Side-chain edits in a minibinder against a dockerin domain-containing protein

This site on a dockerin domain-containing protein from Eubacteriales posed a mixed chemical problem. Its helices and loops placed leucine, valine and aromatic rings among arginines, a lysine and a glutamate, so a binder had to cover greasy surface while accommodating charged neighbors.

Target sequence: MYNVSGIVQADTKRSAYYGENFGIENANIVIDGNVVARTDEYGRFSFNIKSGSYMVDIVYNFGFTRTVGLTVSDGDVIIGEPIKIVACDFNKDKKIDSADQNLFRIIVSSKKGDPAYLSYVDLNHDGYINAKDYLIIQSFDGIDACSYIYPELNLA

Starting binder, a 90-residue minibinder: SEEEEVEEVLEAFKKSLKGLVNLIKQQAGSKDPEQVIESLENQGEDLEEVFEEYLEEVNIDEEEEEKYMRELRRAIRREIRRAKRELRRR

Computed backbone of the complex, before any changes:
Amino acid sequence: MYNVSGIVQADTKRSAYYGENFGIENANIVIDGNVVARTDEYGRFSFNIKSGSYMVDIVYNFGFTRTVGLTVSDGDVIIGEPIKIVACDFNKDKKIDSADQNLFRIIVSSKKGDPAYLSYVDLNHDGYINAKDYLIIQSFDGIDACSYIYPELNLA
Amino acid sequence: SEEEEVEEVLEAFKKSLKGLVNLIKQQAGSKDPEQVIESLENQGEDLEEVFEEYLEEVNIDEEEEEKYMRELRRAIRREIRRAKRELRRR
């Protein structure tokens, strides 16, 4: 048994980076149909697994599932680069579209503690829903989970 | 080129600015117009901060960074001024 650890983050594309935490909380790390880990408030995950080659699904309620390859040979694996996912499917319809824009109209300018604040829209986790989050959503406007293809990623 | 990439990002910021201003103006039907204006100004400051951080990661000289920041600030001031006039007519 070896330990595998990494971080899942919201993909920001060419939107400017701001803040230190684009981590995706509560994403499931799934191997062979089993949830082996769940990401924390910083997007961190950790699990133990035997040597082998695996297909790892990263499943998040408000995002598009990403599948990556993982090879565990003869030691622990620390995944050095964050695994990026599309994380702005706020109405869970598998499209980034006008429905997400309409939600944003209602909740923009809200802060943590306000009734309108939704933590899963605060993608940079600064406690505010504002222009920083909007830039990310706009970068993905119009994409569809059925047709979106993540870059191939094979770990370790 | 890096200059072409920055121009594309700047145009994306300007597009997002216009979209965000339009969304926030729509809140004025249920909120005090001056509160909506303050929110718009805060979003402009946030956009400047994000763009400045992006420019720090791009390998361009300080003079070019200042040029692009001025362009964004000008666009923000223009959009907010236009929105203020519209909100204050109500």

The starting design met the target with two helices, and each variant made one edit to the current lead. All structures here were modeled, so every binding effect is a prediction rather than a measurement.

1. Leu23Trp likely made the binder far looser than the starting design. Leu23, in binder helix 1, had packed against the target's Arg105 and Tyr134, whereas the tryptophan variant could not be placed reliably on the target. The indole was probably too bulky for that space, and the starting design remained the lead.

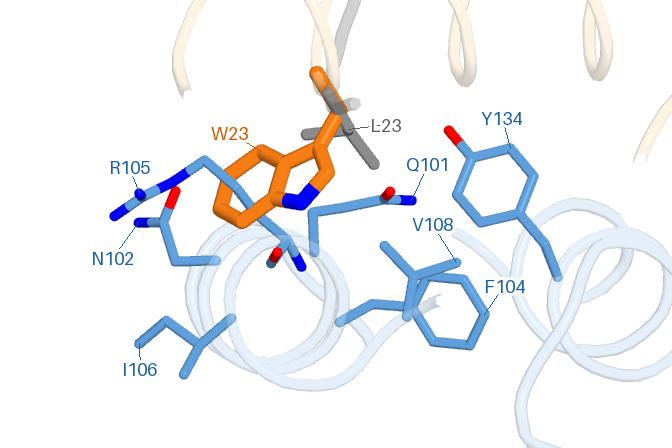
Leu23Trp overlaid on the earlier pose near target Phe104, Arg105 and Tyr134, with the old side chain gray, the new one orange and target residues blue. Throughout, dashed lines are the polar contacts of just the one model drawn; the text goes by what most predictions agree on, which may be fewer bonds.

2. When Ala12Phe was introduced, the modeled complex was much tighter. Ala12, also in helix 1, had made no consistent contact, but phenylalanine reached the target's Arg14, Leu135, Gln138 and Ser139. The ring presumably covered surface that a methyl group could not reach, and this variant became the current lead.

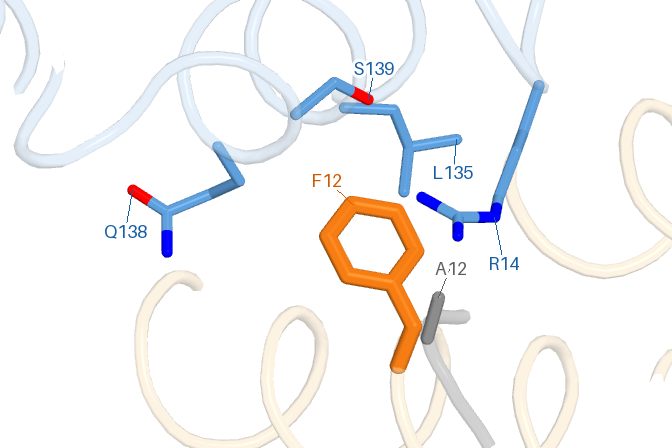
Ala12Phe with target Arg14, Leu135, Gln138 and Ser139.

3. Lys31Phe was predicted to destabilize the complex. Lys31, in a binder loop, had only grazed the target's Val108 and Ser109. Phenylalanine packed against Ile107 and Val108, but the whole binder shifted. Binder Leu23 traded target Arg105 for Leu103, and binder Ile24 and Ser39 gained contacts with Ile107, while binder Ser16 and Leu20 lost Tyr134 and Phe104, respectively. The new packing apparently did not repay the rearrangement, so Lys31 stayed.

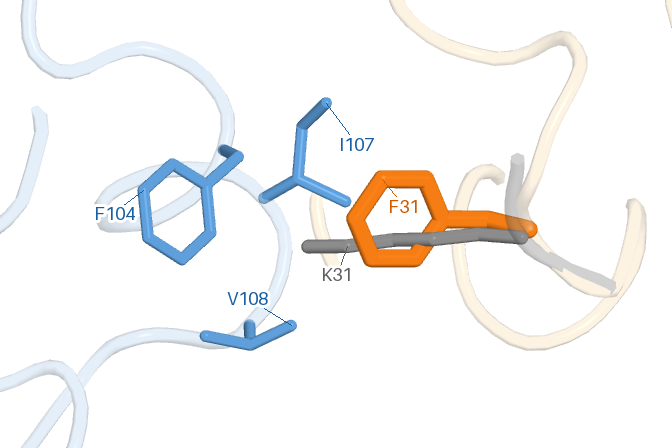
Lys31Phe with target Phe104, Ile107 and Val108, the old binder overlaid on the new pose.

4. In the Gln26Met variant, predicted recognition of the target was about equal to that of the current lead. Gln26, in helix 1, had both packed against and hydrogen-bonded to the target's Arg105. Methionine kept only the packing, and binder Leu20 lost touch with target Phe104. Neither lost contact seemed to matter much, and the lead was unchanged.

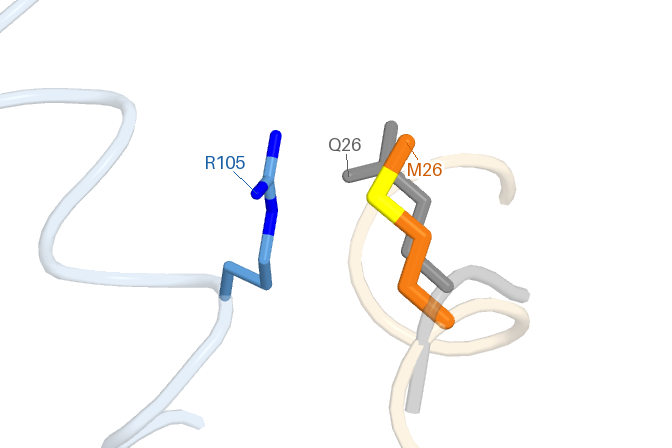
Gln26Met with target Arg105.

5. Gln43Ala, compared with the current lead, was predicted to roughly preserve affinity. Gln43, in helix 2, had rested on the target's Asn130 and hydrogen-bonded to the backbone of Ala131. Alanine merely brushed Ala131, and binder Leu20 again lost target Phe104. The glutamine's bond may have been worth little more than the bonds to water it replaced. The edit was not kept.

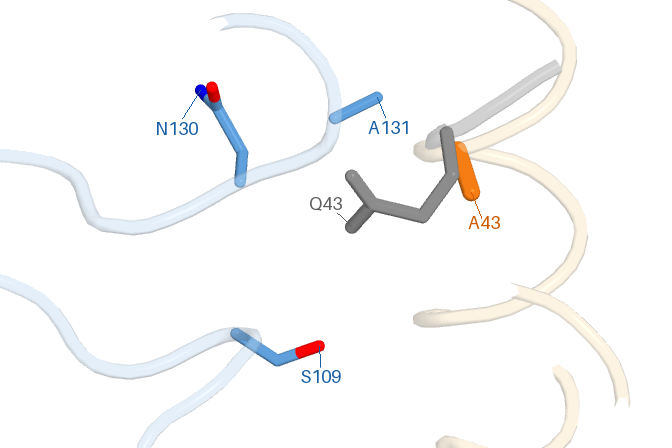
Gln43Ala with target Ser109, Asn130 and Ala131.

6. Next to the current lead, the Gln27Glu variant was expected to bind worse. Gln27, in helix 1, had hydrogen-bonded to the target backbone at Arg105 and Val108. Glutamate instead packed against Arg105 and formed a salt bridge with it, while binder Gln26 lost its bond to that arginine and binder Gln43 gained one to target Ser109. An amide can donate hydrogen bonds to backbone carbonyls and a carboxylate cannot, which plausibly explained the loss. Gln27 was retained.

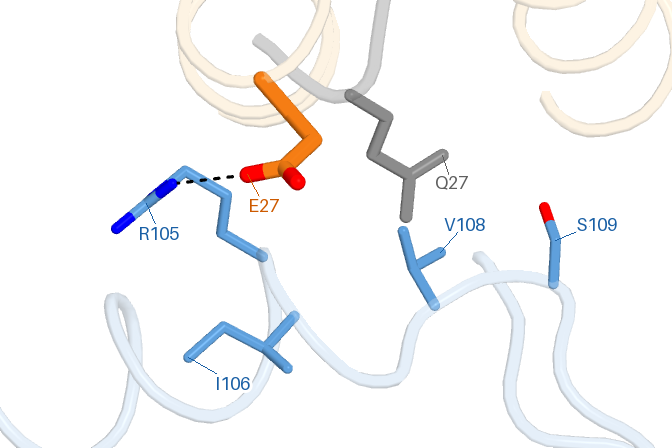
Gln27Glu with target Arg105, Ile106, Val108 and Ser109.

7. Gln27Asp likely made the binder looser than the current lead. The shorter acid also packed against and salt-bridged to the target's Arg105, with the same loss of Gln27's backbone bonds and Gln26's bond to the arginine. Since removing the Gln26 bond had been tolerated in variant 4, the backbone bonds were the likelier cost with both acids. This edit was dropped too.

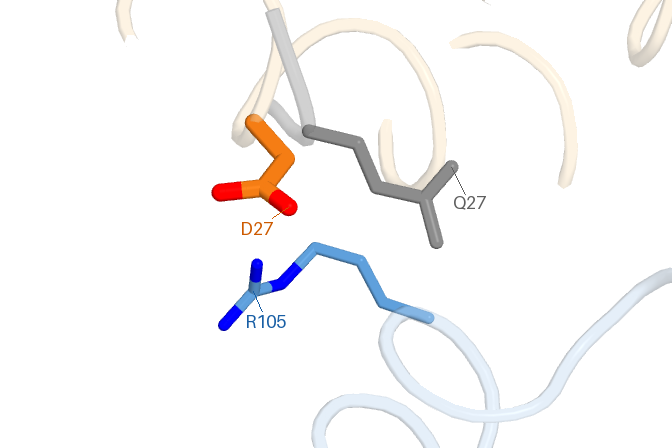
Gln27Asp with target Arg105, the old binder overlaid on the new pose.

8. With Leu47Pro, the complex was predicted to be far weaker. Leu47, in helix 2, had packed against the target's Ala131 and Leu135, and the proline variant had no dependable binding pose. Proline lacks both leucine's reach and the backbone NH a helix needs, so lost packing, a distorted helix or both could have been responsible. Leu47 stayed.

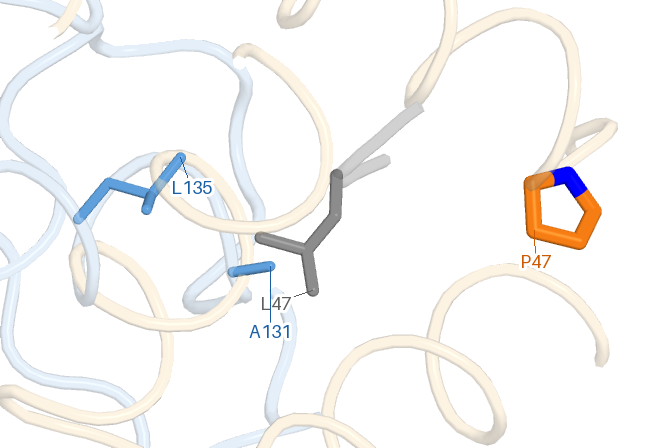
Leu47Pro overlaid on the earlier pose near target Ala131 and Leu135.

9. Phe12Met destabilized the modeled complex. Where the ring had packed against the target's Arg14, Leu135, Gln138 and Ser139, methionine only skimmed Leu135 and Ser139. Binder Glu53 also came near the like-charged target Glu20. Together with the alanine result, this suggested that the patch preferred a broad, flat ring to a small or flexible hydrophobic group. Phe12 remained in the lead.

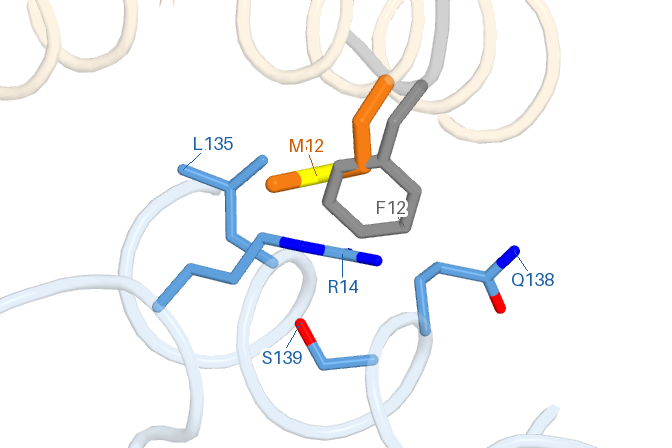
Phe12Met with target Arg14, Leu135, Gln138 and Ser139.

10. In the Gln43Leu variant, computed recognition of the target roughly matched that of the current lead. Like alanine, leucine gave up the packing on target Asn130 and the bond to the Ala131 backbone, and only just touched Ala131. With three quite different side chains faring alike, position 43 appeared permissive. The lead kept its glutamine.

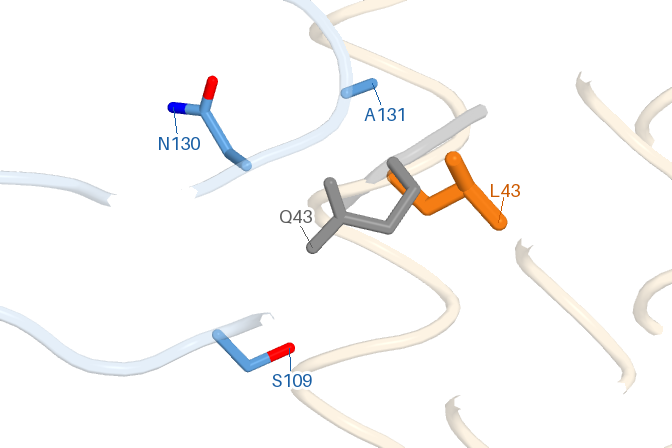
Gln43Leu with target Ser109, Asn130 and Ala131.

11. Asp46Asn was predicted to leave affinity about where it was in the current lead. Asp46, in helix 2, had hydrogen-bonded to the target's Asn130 and packed against Lys132, while asparagine made only glancing contact with those two and Ala131. Neither the charge nor the bond seemed important, and the edit was not carried forward.

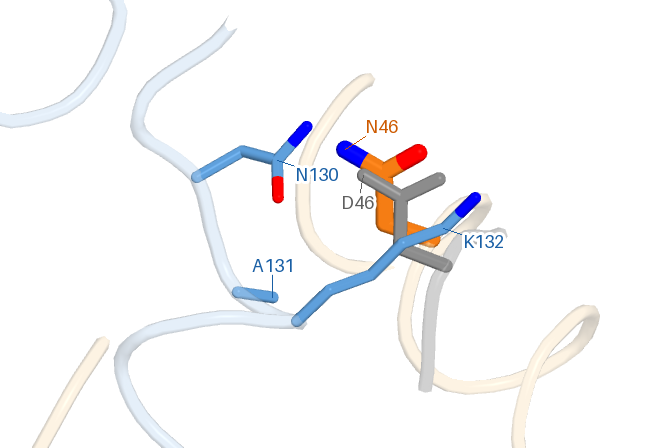
Asp46Asn with target Asn130, Ala131 and Lys132.

12. Leu23Trp, this time made on the lead carrying Phe12, was expected to bind far worse than that lead. Leucine's packing against the target's Arg105 and Tyr134 again gave way to a model with no reliable pose. The added ring at position 12 evidently could not offset the disruption, and Leu23 stayed.

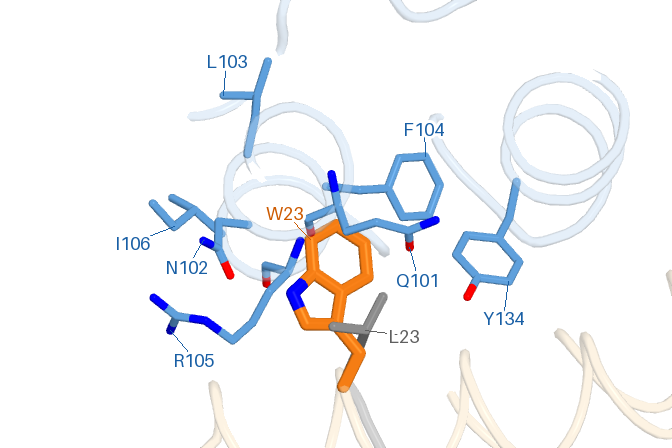
Leu23Trp overlaid on the Phe12 design's pose near target Leu103, Phe104, Arg105 and Tyr134.

13. Leu23Glu likely made the binder much looser than the current lead. Although the target's Arg105 offered a possible charge partner, this variant had no trustworthy pose either. Burying a carboxylate where leucine had met Tyr134 and the arginine would probably be costly. With tryptophan also disfavored, the position seemed to need both moderate size and nonpolar character, and the leucine was kept.

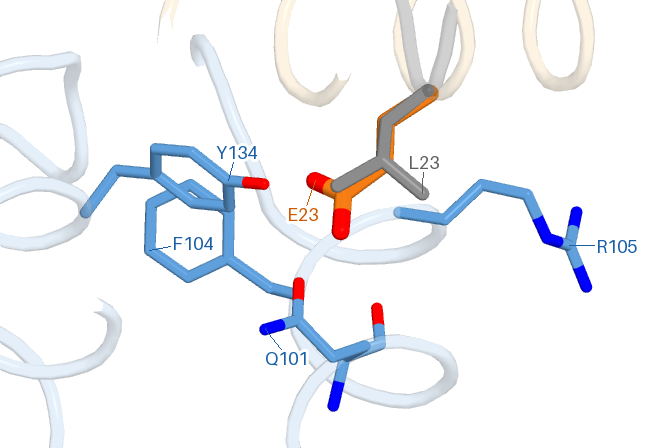
Leu23Glu overlaid on the earlier pose near target Gln101, Phe104, Arg105 and Tyr134.

14. When Leu20Met was introduced, the predicted complex was weaker. Leu20, in helix 1, had packed against the target's Phe104, Ala131 and Tyr134. Methionine kept the last two, and binder Tyr54 picked up target Tyr17. The Phe104 contact had also vanished harmlessly in variants 4 and 5, so the contacts alone did not explain this result. Branched leucine may simply have fitted better, and it was retained.

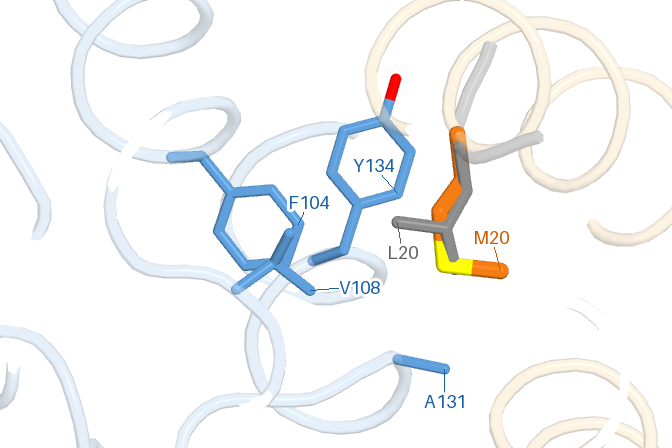
Leu20Met with target Phe104, Val108, Ala131 and Tyr134.

15. Tyr54Glu was predicted to stabilize the complex. In the current lead, Tyr54 of helix 2 had no lasting contact with the target. Glutamate packed against the target's Arg14 and Ala16 and formed a salt bridge with Arg14. Binder Gln43 gained a hydrogen bond to target Ser109, and binder Glu53 settled against Ala16, though near the like-charged Glu20. The salt bridge probably helped because, unlike those at position 27, it replaced no hydrogen bonds to the target. This variant became the lead.

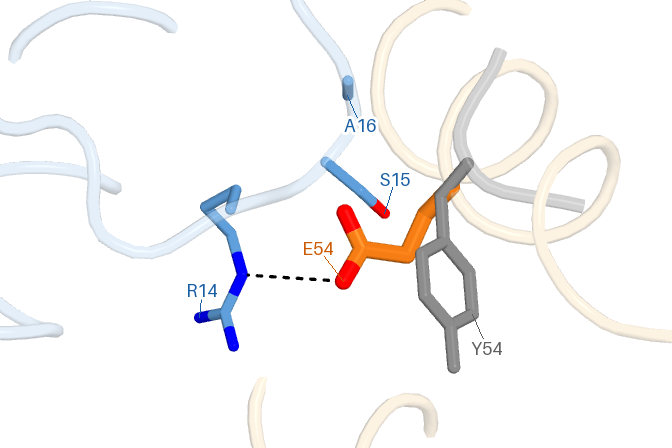
Tyr54Glu with target Arg14, Ser15 and Ala16.

The best design overall carried Ala12Phe and Tyr54Glu. Its interface was modeled with confidence, and it was predicted to bind far better than the starting design.

Final binder: SEEEEVEEVLEFFKKSLKGLVNLIKQQAGSKDPEQVIESLENQGEDLEEVFEEELEEVNIDEEEEEKYMRELRRAIRREIRRAKRELRRR

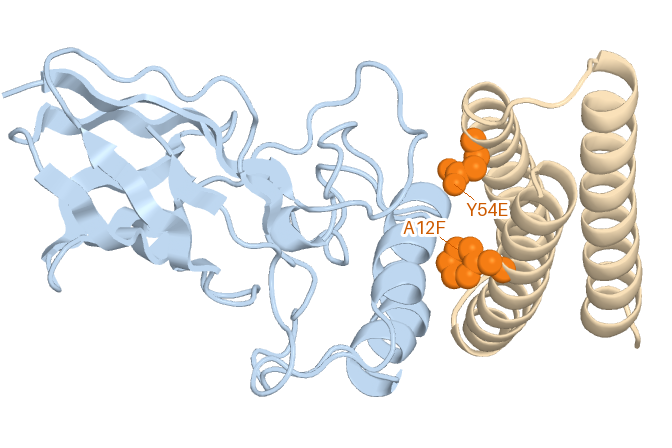
The final complex, with the target pale blue, the binder pale orange and the side chains that differ from the start as orange spheres.

For this target, the predictions favored a nonpolar center of binder leucines: Leu20 against the target's Ala131 and Tyr134, Leu23 against Arg105 and Tyr134, and Leu47 against Ala131 and Leu135, though only proline was tried at that last position. They also favored an aromatic ring at binder position 12 by target Arg14, Gln138 and Ser139, a glutamine at 27 to bond with the target backbone, and an acid at 54 to pair with Arg14. Binder positions 26, 43 and 46 tolerated the edits tried without any gain. The choices to avoid, by these predictions, were extra bulk or negative charge at 23, acids at 27, proline at 47, methionine at 12 or 20, and a phenylalanine at loop position 31 that moved the binder out of its pose.